# Reshaping an antibody's interface with an ArsR/SmtB transcription factor

The starting design is an antibody Fv that lies across helices and neighbouring loops of an ArsR/SmtB family transcription factor from the Rhizobium/Agrobacterium group. Every structure and binding outcome here comes from prediction, not measurement.

Target: MRDFTFHPKNASALLNLLAHPARLRVLELVSETEWDVNSLATAVGLKQSALSQHLKKLRDAELVETRRDRQTVLYFCRQEAVGKILKTLRALAHLQGEKRFRRD

Starting design: VH: QITLKESGPTLVKPTQTLTLTCTFSGFSVDDSFISGSWIRQPPGKALEWLASISWYDYEYNNPSLKSRLTVTKDTSKNQVVLTMTNMDPVDTATYYCARLDFLNKPRERLDIWGQGTLVTVSS VL: DIQMTQSPSSLSTSVGDRVTITCRASQDIGSFLAWYQQKPGKAPKLLIYAADNLQSGVASRFSGSGSGTDFTFTISSLQPEDVATYFCQQYRGGLITFGQGTKLEIK

Structure prediction before any mutation:
Amino acid sequence: MRDFTFHPKNASALLNLLAHPARLRVLELVSETEWDVNSLATAVGLKQSALSQHLKKLRDAELVETRRDRQTVLYFCRQEAVGKILKTLRALAHLQGEKRFRRD
Amino acid sequence: QITLKESGPTLVKPTQTLTLTCTFSGFSVDDSFISGSWIRQPPGKALEWLASISWYDYEYNNPSLKSRLTVTKDTSKNQVVLTMTNMDPVDTATYYCARLDFLNKPRERLDIWGQGTLVTVSS
Amino acid sequence: DIQMTQSPSSLSTSVGDRVTITCRASQDIGSFLAWYQQKPGKAPKLLIYAADNLQSGVASRFSGSGSGTDFTFTISSLQPEDVATYFCQQYRGGLITFGQGTKLEIK
């Protein structure tokens, strides 16, 4: 990356892709290290078929990449934007907690 | 010049909580694809990884020690902080902080280490 | 949990000799292995990452090879300044495990 010019269509597409609890959890895990599908399904608490559908969406959008390690396919995320969004969401959750604690 | 420096007590009593601070100089604890890690080494023994905190604030810990460990970041002070509860004499070791570089996976590596600080756990 | 076993635990050899140290992982770790040098009283220094990549500023006499479970570290011609303990390290699934170390001495 990269200079970024803000394009509302591109930003909206990215947010829609992230607008699923399973995909957010997958991105947390594959941004930490590499995962095979079986281990990742267990960690996320999904059937492998459901996880594979989420991984396909993320891979087709180039948010996750794959590499082959012998006979195993490993998934990982190198997108700086994903890490920044995850960090921002954690910060916002703290603000929401503070707001509710104070009166909301 | 890029450096890491550990600070904190050198002597704790059994059952006490240890808090160690790692101060980053020459780069930010919040730089993308950089994690702060804590590793210890008992005298004359192997290195043991304790915990790391990712650049997006995700903490991961050695499973055998998970219930005793907390790692946090203080970005305003450019620090990573380790807290380890219920210290025991077997925890006597030199404690290191190190930078884990995630850039260009699978090239993850502990590329910069602090000088270490000896923590003795004794009555 | 992935265990790393180094061999030998110590060795003593002469300046100019070829040194070989091995590291075995209890599970397949691909090429996610690093080698470190540690001199007495000092922090470890990274030599090799991703099994066979030489870290910037490290002498070319150091090399690594292997993948999967079996890895080799080599010093092509031992120098006096290479007296140290050498460690392998893996990083898979967010977990870091070190080998127990190999103490290298000169006769």

Numbering is sequential along each chain and follows no antibody scheme. Antibody residues are labelled heavy or light, and all others are the target's.

In CDR-H1, heavy Ser32 and heavy Phe33 meet Glu80. In CDR-H2, heavy Trp55 and heavy Tyr56 cover Gly83, while heavy Tyr58 rests on Arg90 and heavy Tyr60 on Glu32. Salt bridges join heavy Asp30 and heavy Asp57 to Lys87, and light Arg92 to Asp36.

## CDR-H3 near Glu34 and Arg78

The heavy P106S mutant is predicted to bind far less tightly than the starting design. Heavy Pro106 only grazes Glu34 and Arg78, yet with serine the complex cannot be modelled reliably. Such light contacts do not explain the loss, though proline may help hold the loop in shape. The proline stays.

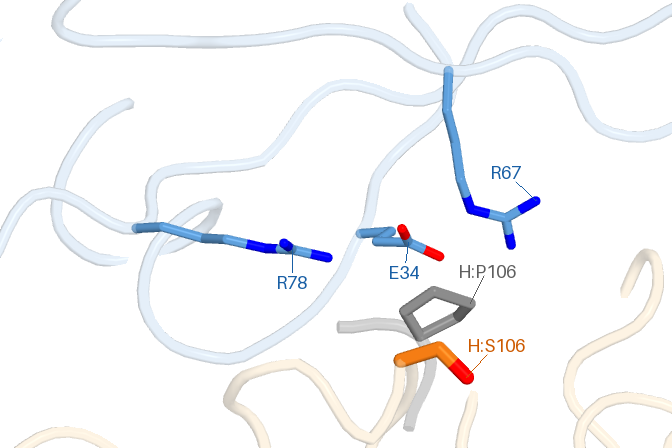
Heavy P106S, with the old side chain gray, the new one orange, and target Glu34, Arg67 and Arg78 blue. Each close-up shows one of several predicted models, with close polar atoms joined by dashes; the text counts only contacts that most of the models share.

## CDR-H2, CDR-L3 and CDR-H1

Swap in heavy Y56F and light G93N, and the antibody ends up a stronger predicted binder. Heavy Tyr56 hydrogen-bonds to the Glu28 backbone and lies against Ser31, Gly83 and Leu86. Phenylalanine gives up that bond, keeps the packing and extends it to Glu28 and Lys87. Light Gly93 merely brushes Thr33, whereas asparagine rests on Trp35 and hydrogen-bonds to Ser39. Elsewhere, heavy Asp57 loses its salt bridge to Lys87.

A better-seated ring or the new polar contact could account for the gain, but neither replacement is tested alone. Both are carried forward.

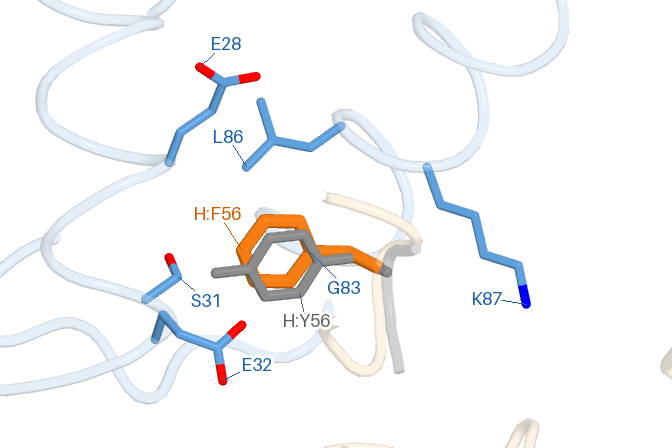
Heavy Y56F among target Glu28, Ser31, Gly83, Leu86 and Lys87.

For heavy D57W, the call is that predicted binding is sharply down from the best design so far. Heavy Asp57 lies against Lys87 and has a backbone hydrogen bond with Arg90, while the mutant has no dependable pose. A small acid probably suits these basic neighbours better than a bulky indole, and the aspartate stays.

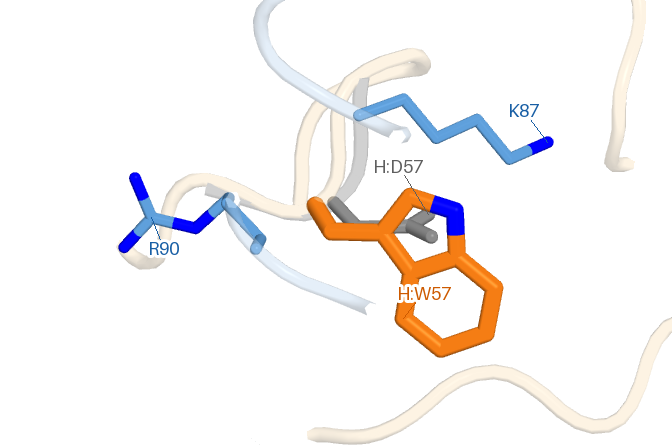
Heavy D57W laid onto the earlier design's pose, beside target Lys87 and Arg90.

The light R92G mutant's computed affinity is far lower than that of the best design so far. Light Arg92 forms a salt bridge with Asp36, and with glycine the antibody cannot be placed with confidence. Glycine removes the charge and also loosens the backbone, so either effect may contribute. The arginine is retained.

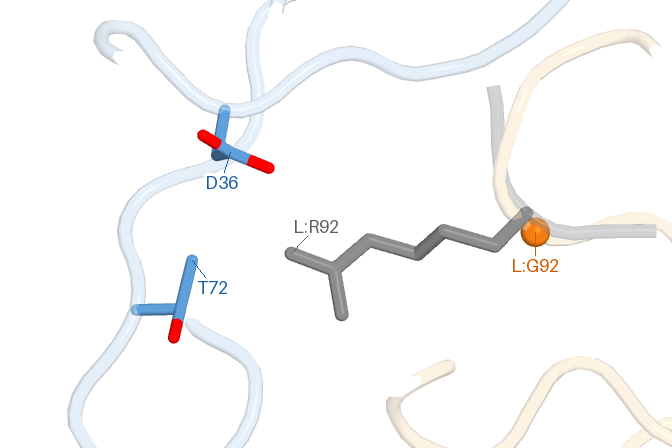
Light R92G laid onto the earlier design's pose, near target Asp36 and Thr72.

The mutant combining heavy D30W and heavy D57P is predicted to bind much less tightly, and is dropped. Beforehand, heavy Asp30 makes a salt bridge with Lys87, and heavy Asp57 touches Lys87 and Arg90. Afterwards, no trustworthy pose emerges. Stripping the acids from around Lys87 is a plausible cause, but so are tryptophan's bulk and proline's restricted backbone, and the blame cannot be divided.

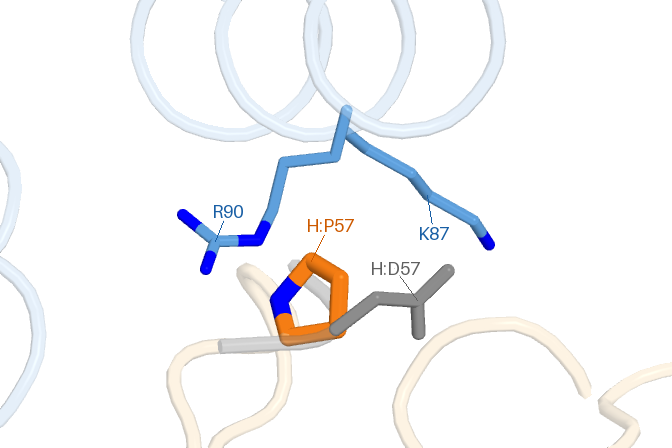
Heavy D57P laid onto the earlier design's pose, with target Lys87 and Arg90.

Swap in heavy W55H and light N93D, and the modelled binder ends up far weaker. Heavy Trp55 covers Glu80 and Gly83, and light Asn93 engages Trp35 and Ser39, but the mutant's placement is too uncertain to show new contacts. Histidine offers less surface, and aspartate may be unwelcome near the loop bearing Asp36. Either could be responsible, and neither is kept.

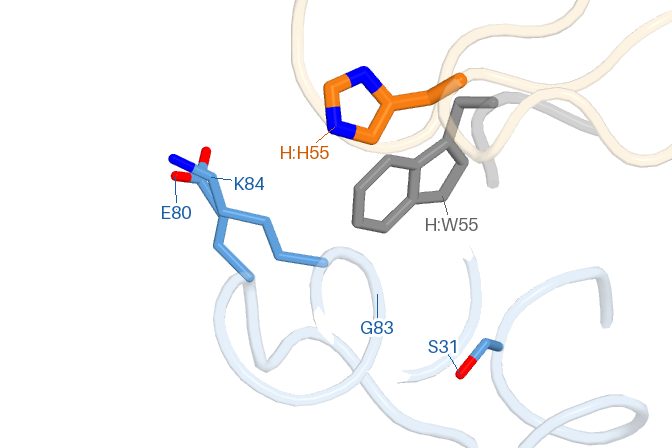
Heavy W55H with target Ser31, Glu80, Gly83 and Lys84.

## CDR-H3 and CDR-L1 along the target's strands

The call for heavy R107T is that predicted binding is about flat. Heavy Arg107 sits close to the similarly charged Arg67, and threonine rests against that residue without the repulsion. However, heavy Ser35 loses a hydrogen bond to Glu32, and heavy Lys73 comes near the positive Lys87. These effects may cancel, and the best design so far keeps its arginine.

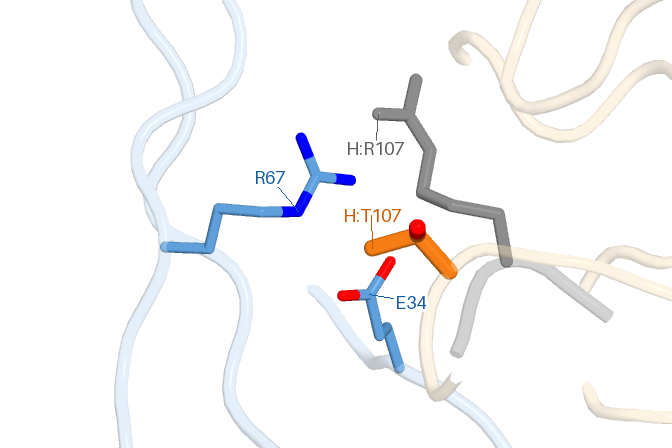
Heavy R107T beside target Glu34 and Arg67.

The light G30Y mutant's expected affinity is higher than that of the best design so far. Light Gly30 scarcely reaches Asp69, whereas tyrosine settles against Asp36 and Thr72. Light Arg92 also gains a hydrogen bond to Ser39. The ring seems to fill space that glycine leaves empty, and this replacement is carried forward.

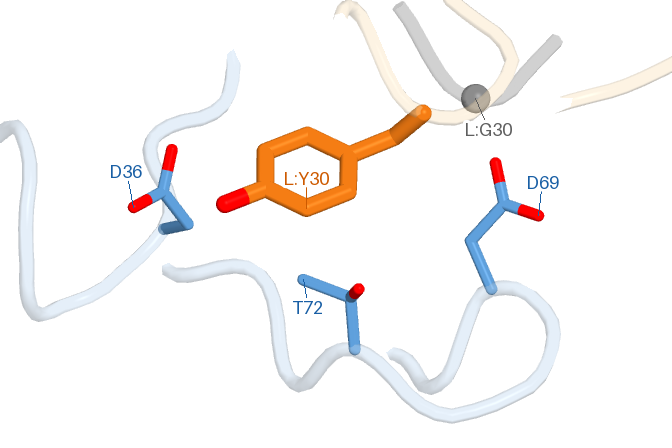
Light G30Y with target Asp36, Asp69 and Thr72.

## CDR-H1 and CDR-H2 against the helices

The heavy S32Y mutant is predicted to bind far less tightly than the best design so far. Heavy Ser32 touches Glu80 and hydrogen-bonds to it. Tyrosine lies against Glu80 and Lys84 without that bond, and heavy Trp55 loses its own contact with Glu80. The site appears to need a short hydrogen-bond donor that leaves its neighbours room, so serine remains.

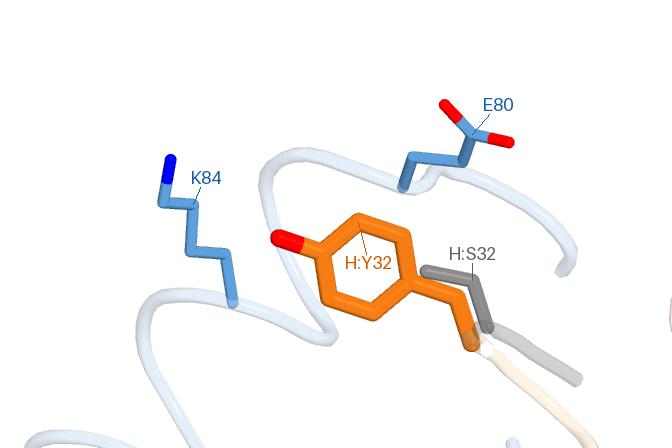
Heavy S32Y beside target Glu80 and Lys84.

Swap in heavy W55L, and the result is a weaker predicted binder. Where heavy Trp55 covers Glu80 and Gly83, leucine meets Glu32 through packing and a backbone hydrogen bond. New hydrogen bonds link heavy Ser54 to Glu32 and heavy Tyr58 to Glu28, but heavy Ser32 lets go of Glu80 and heavy Phe33 of Arg78. Having no side chain, Gly83 leaves a flat spot on its helix, and a broad ring there probably helps seat CDR-H1 as well. Tryptophan stays.

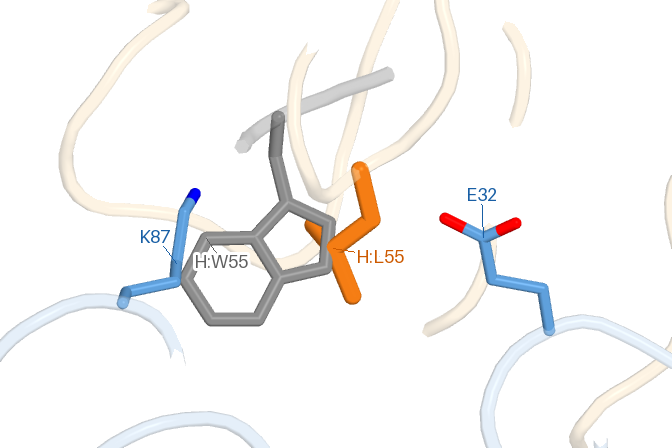
Heavy W55L near target Glu32 and Lys87, with the old binder laid onto the new pose.

For heavy W55L together with light D52S, the call is that computed binding is down from the best design so far. The leucine again meets Glu32, now touching Lys87 too, and the same CDR-H1 contacts disappear. Light Asp52 has a salt bridge with Arg70, whereas serine makes no lasting contact. The pose shifts, and new contacts such as heavy Tyr58 against Arg25 apparently fail to compensate. Since the leucine is unfavourable by itself, the serine's share is unclear. Neither is kept.

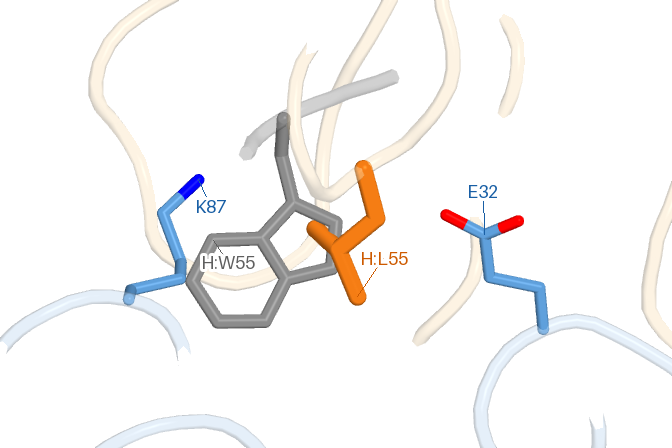
Heavy W55L in the double mutant, near target Glu32 and Lys87, with the old binder laid onto the new pose.

The heavy F56D mutant's modelled affinity is far lower. Heavy Phe56 spans Glu28 and Ser31 on one helix and Gly83, Leu86 and Lys87 on another, while aspartate yields no convincing pose. Both tyrosine and phenylalanine are accommodated here, which suggests that the ring matters. A short acid would lose that surface and put negative charge near Glu28. Phenylalanine is retained.

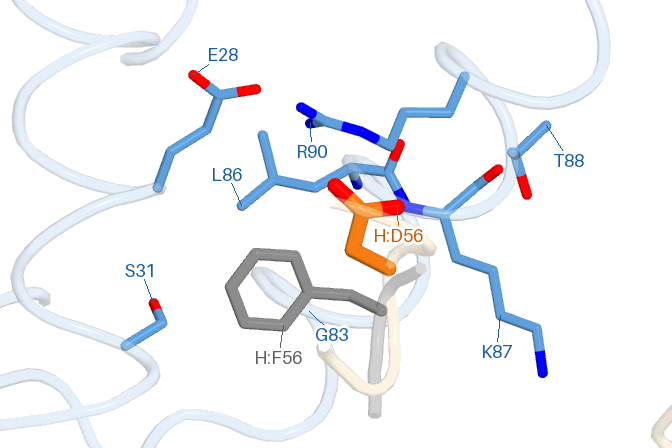
Heavy F56D laid onto the earlier design's pose, among target Glu28, Ser31, Gly83, Leu86 and Lys87.

The heavy Y58E mutant is expected to bind less tightly, and is set aside. Heavy Tyr58 hydrogen-bonds to Arg25 and leans on Glu28 and Arg90. Glutamate keeps those packing partners and forms salt bridges with Arg25 and Arg90, but sits close to the negative Glu28. Elsewhere, light Asp28 pairs with Arg70, and heavy Asp57 loses its backbone hydrogen bond with Arg90. On a patch of mixed charge, repulsion and the cost of shedding water may outweigh new salt bridges.

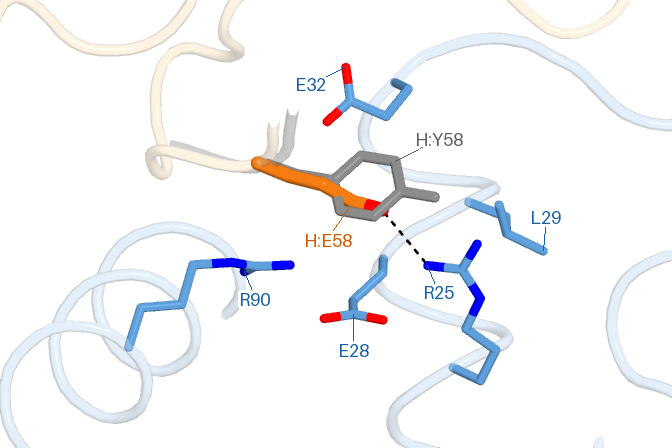
Heavy Y58E with target Arg25, Glu28, Leu29, Glu32 and Arg90.

Swap in heavy W55E, and predicted binding ends up far weaker. The indole of heavy Trp55 lies over Glu80 and Gly83, and with glutamate no reliable complex is found. As with leucine and histidine, the broad surface is gone, and repulsion from Glu80 may add to the cost. Tryptophan again stays.

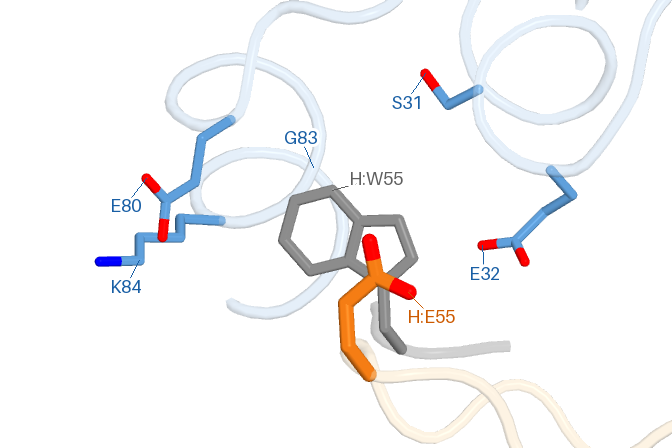
Heavy W55E with target Ser31, Glu32, Glu80, Gly83 and Lys84.

The call for heavy Y60R is that predicted binding is up. Heavy Tyr60 simply rests on Glu32, while arginine keeps that contact and adds a salt bridge. The backbone hydrogen bond with Arg90 passes from heavy Asp57 to heavy Phe56, and heavy Lys73 approaches the like-charged Lys87. Arginine likely helps because it supplies the complementary charge while preserving the packing. It is carried forward.

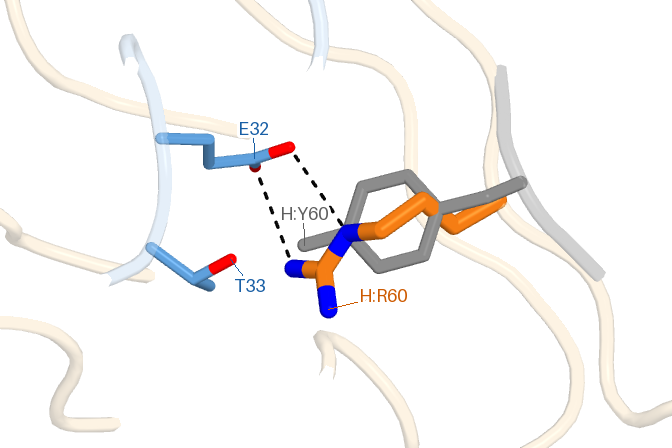
Heavy Y60R beside target Glu32 and Thr33.

## The whole interface

The best design overall carries heavy Y56F, heavy Y60R, light G30Y and light G93N. It is predicted to bind far better than the start, and its interface is modelled with confidence.

Final design: VH: QITLKESGPTLVKPTQTLTLTCTFSGFSVDDSFISGSWIRQPPGKALEWLASISWFDYERNNPSLKSRLTVTKDTSKNQVVLTMTNMDPVDTATYYCARLDFLNKPRERLDIWGQGTLVTVSS VL: DIQMTQSPSSLSTSVGDRVTITCRASQDIYSFLAWYQQKPGKAPKLLIYAADNLQSGVASRFSGSGSGTDFTFTISSLQPEDVATYFCQQYRNGLITFGQGTKLEIK

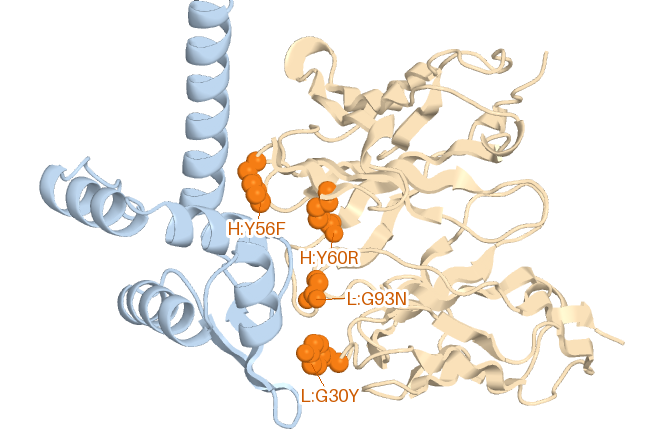
The final complex, with the target pale blue, the binder pale orange and the side chains that differ from the start as orange spheres.

Against the target's helices, the predictions favor aromatic side chains: heavy Trp55 over Gly83, heavy Phe56 reaching Leu86, and heavy Tyr58 beside Arg25 and Arg90. Around these they favor matched charges, with heavy Arg60 at Glu32, light Arg92 at Asp36, and heavy Asp57, probably along with heavy Asp30, at Lys87. They also favor a small donor at heavy position 32, proline at heavy position 106, and tyrosine at light position 30 against Asp36 and Thr72. Light Asn93 offers Ser39 a neutral polar partner, although its benefit is seen only together with heavy Phe56.

The predictions argue against shrinking heavy Trp55, putting acids at heavy positions 55, 56 or 58, adding bulk at heavy positions 32 or 57, and removing light Arg92. They favor replacements that reach unused surface or add a matching charge while leaving the central aromatic packing intact.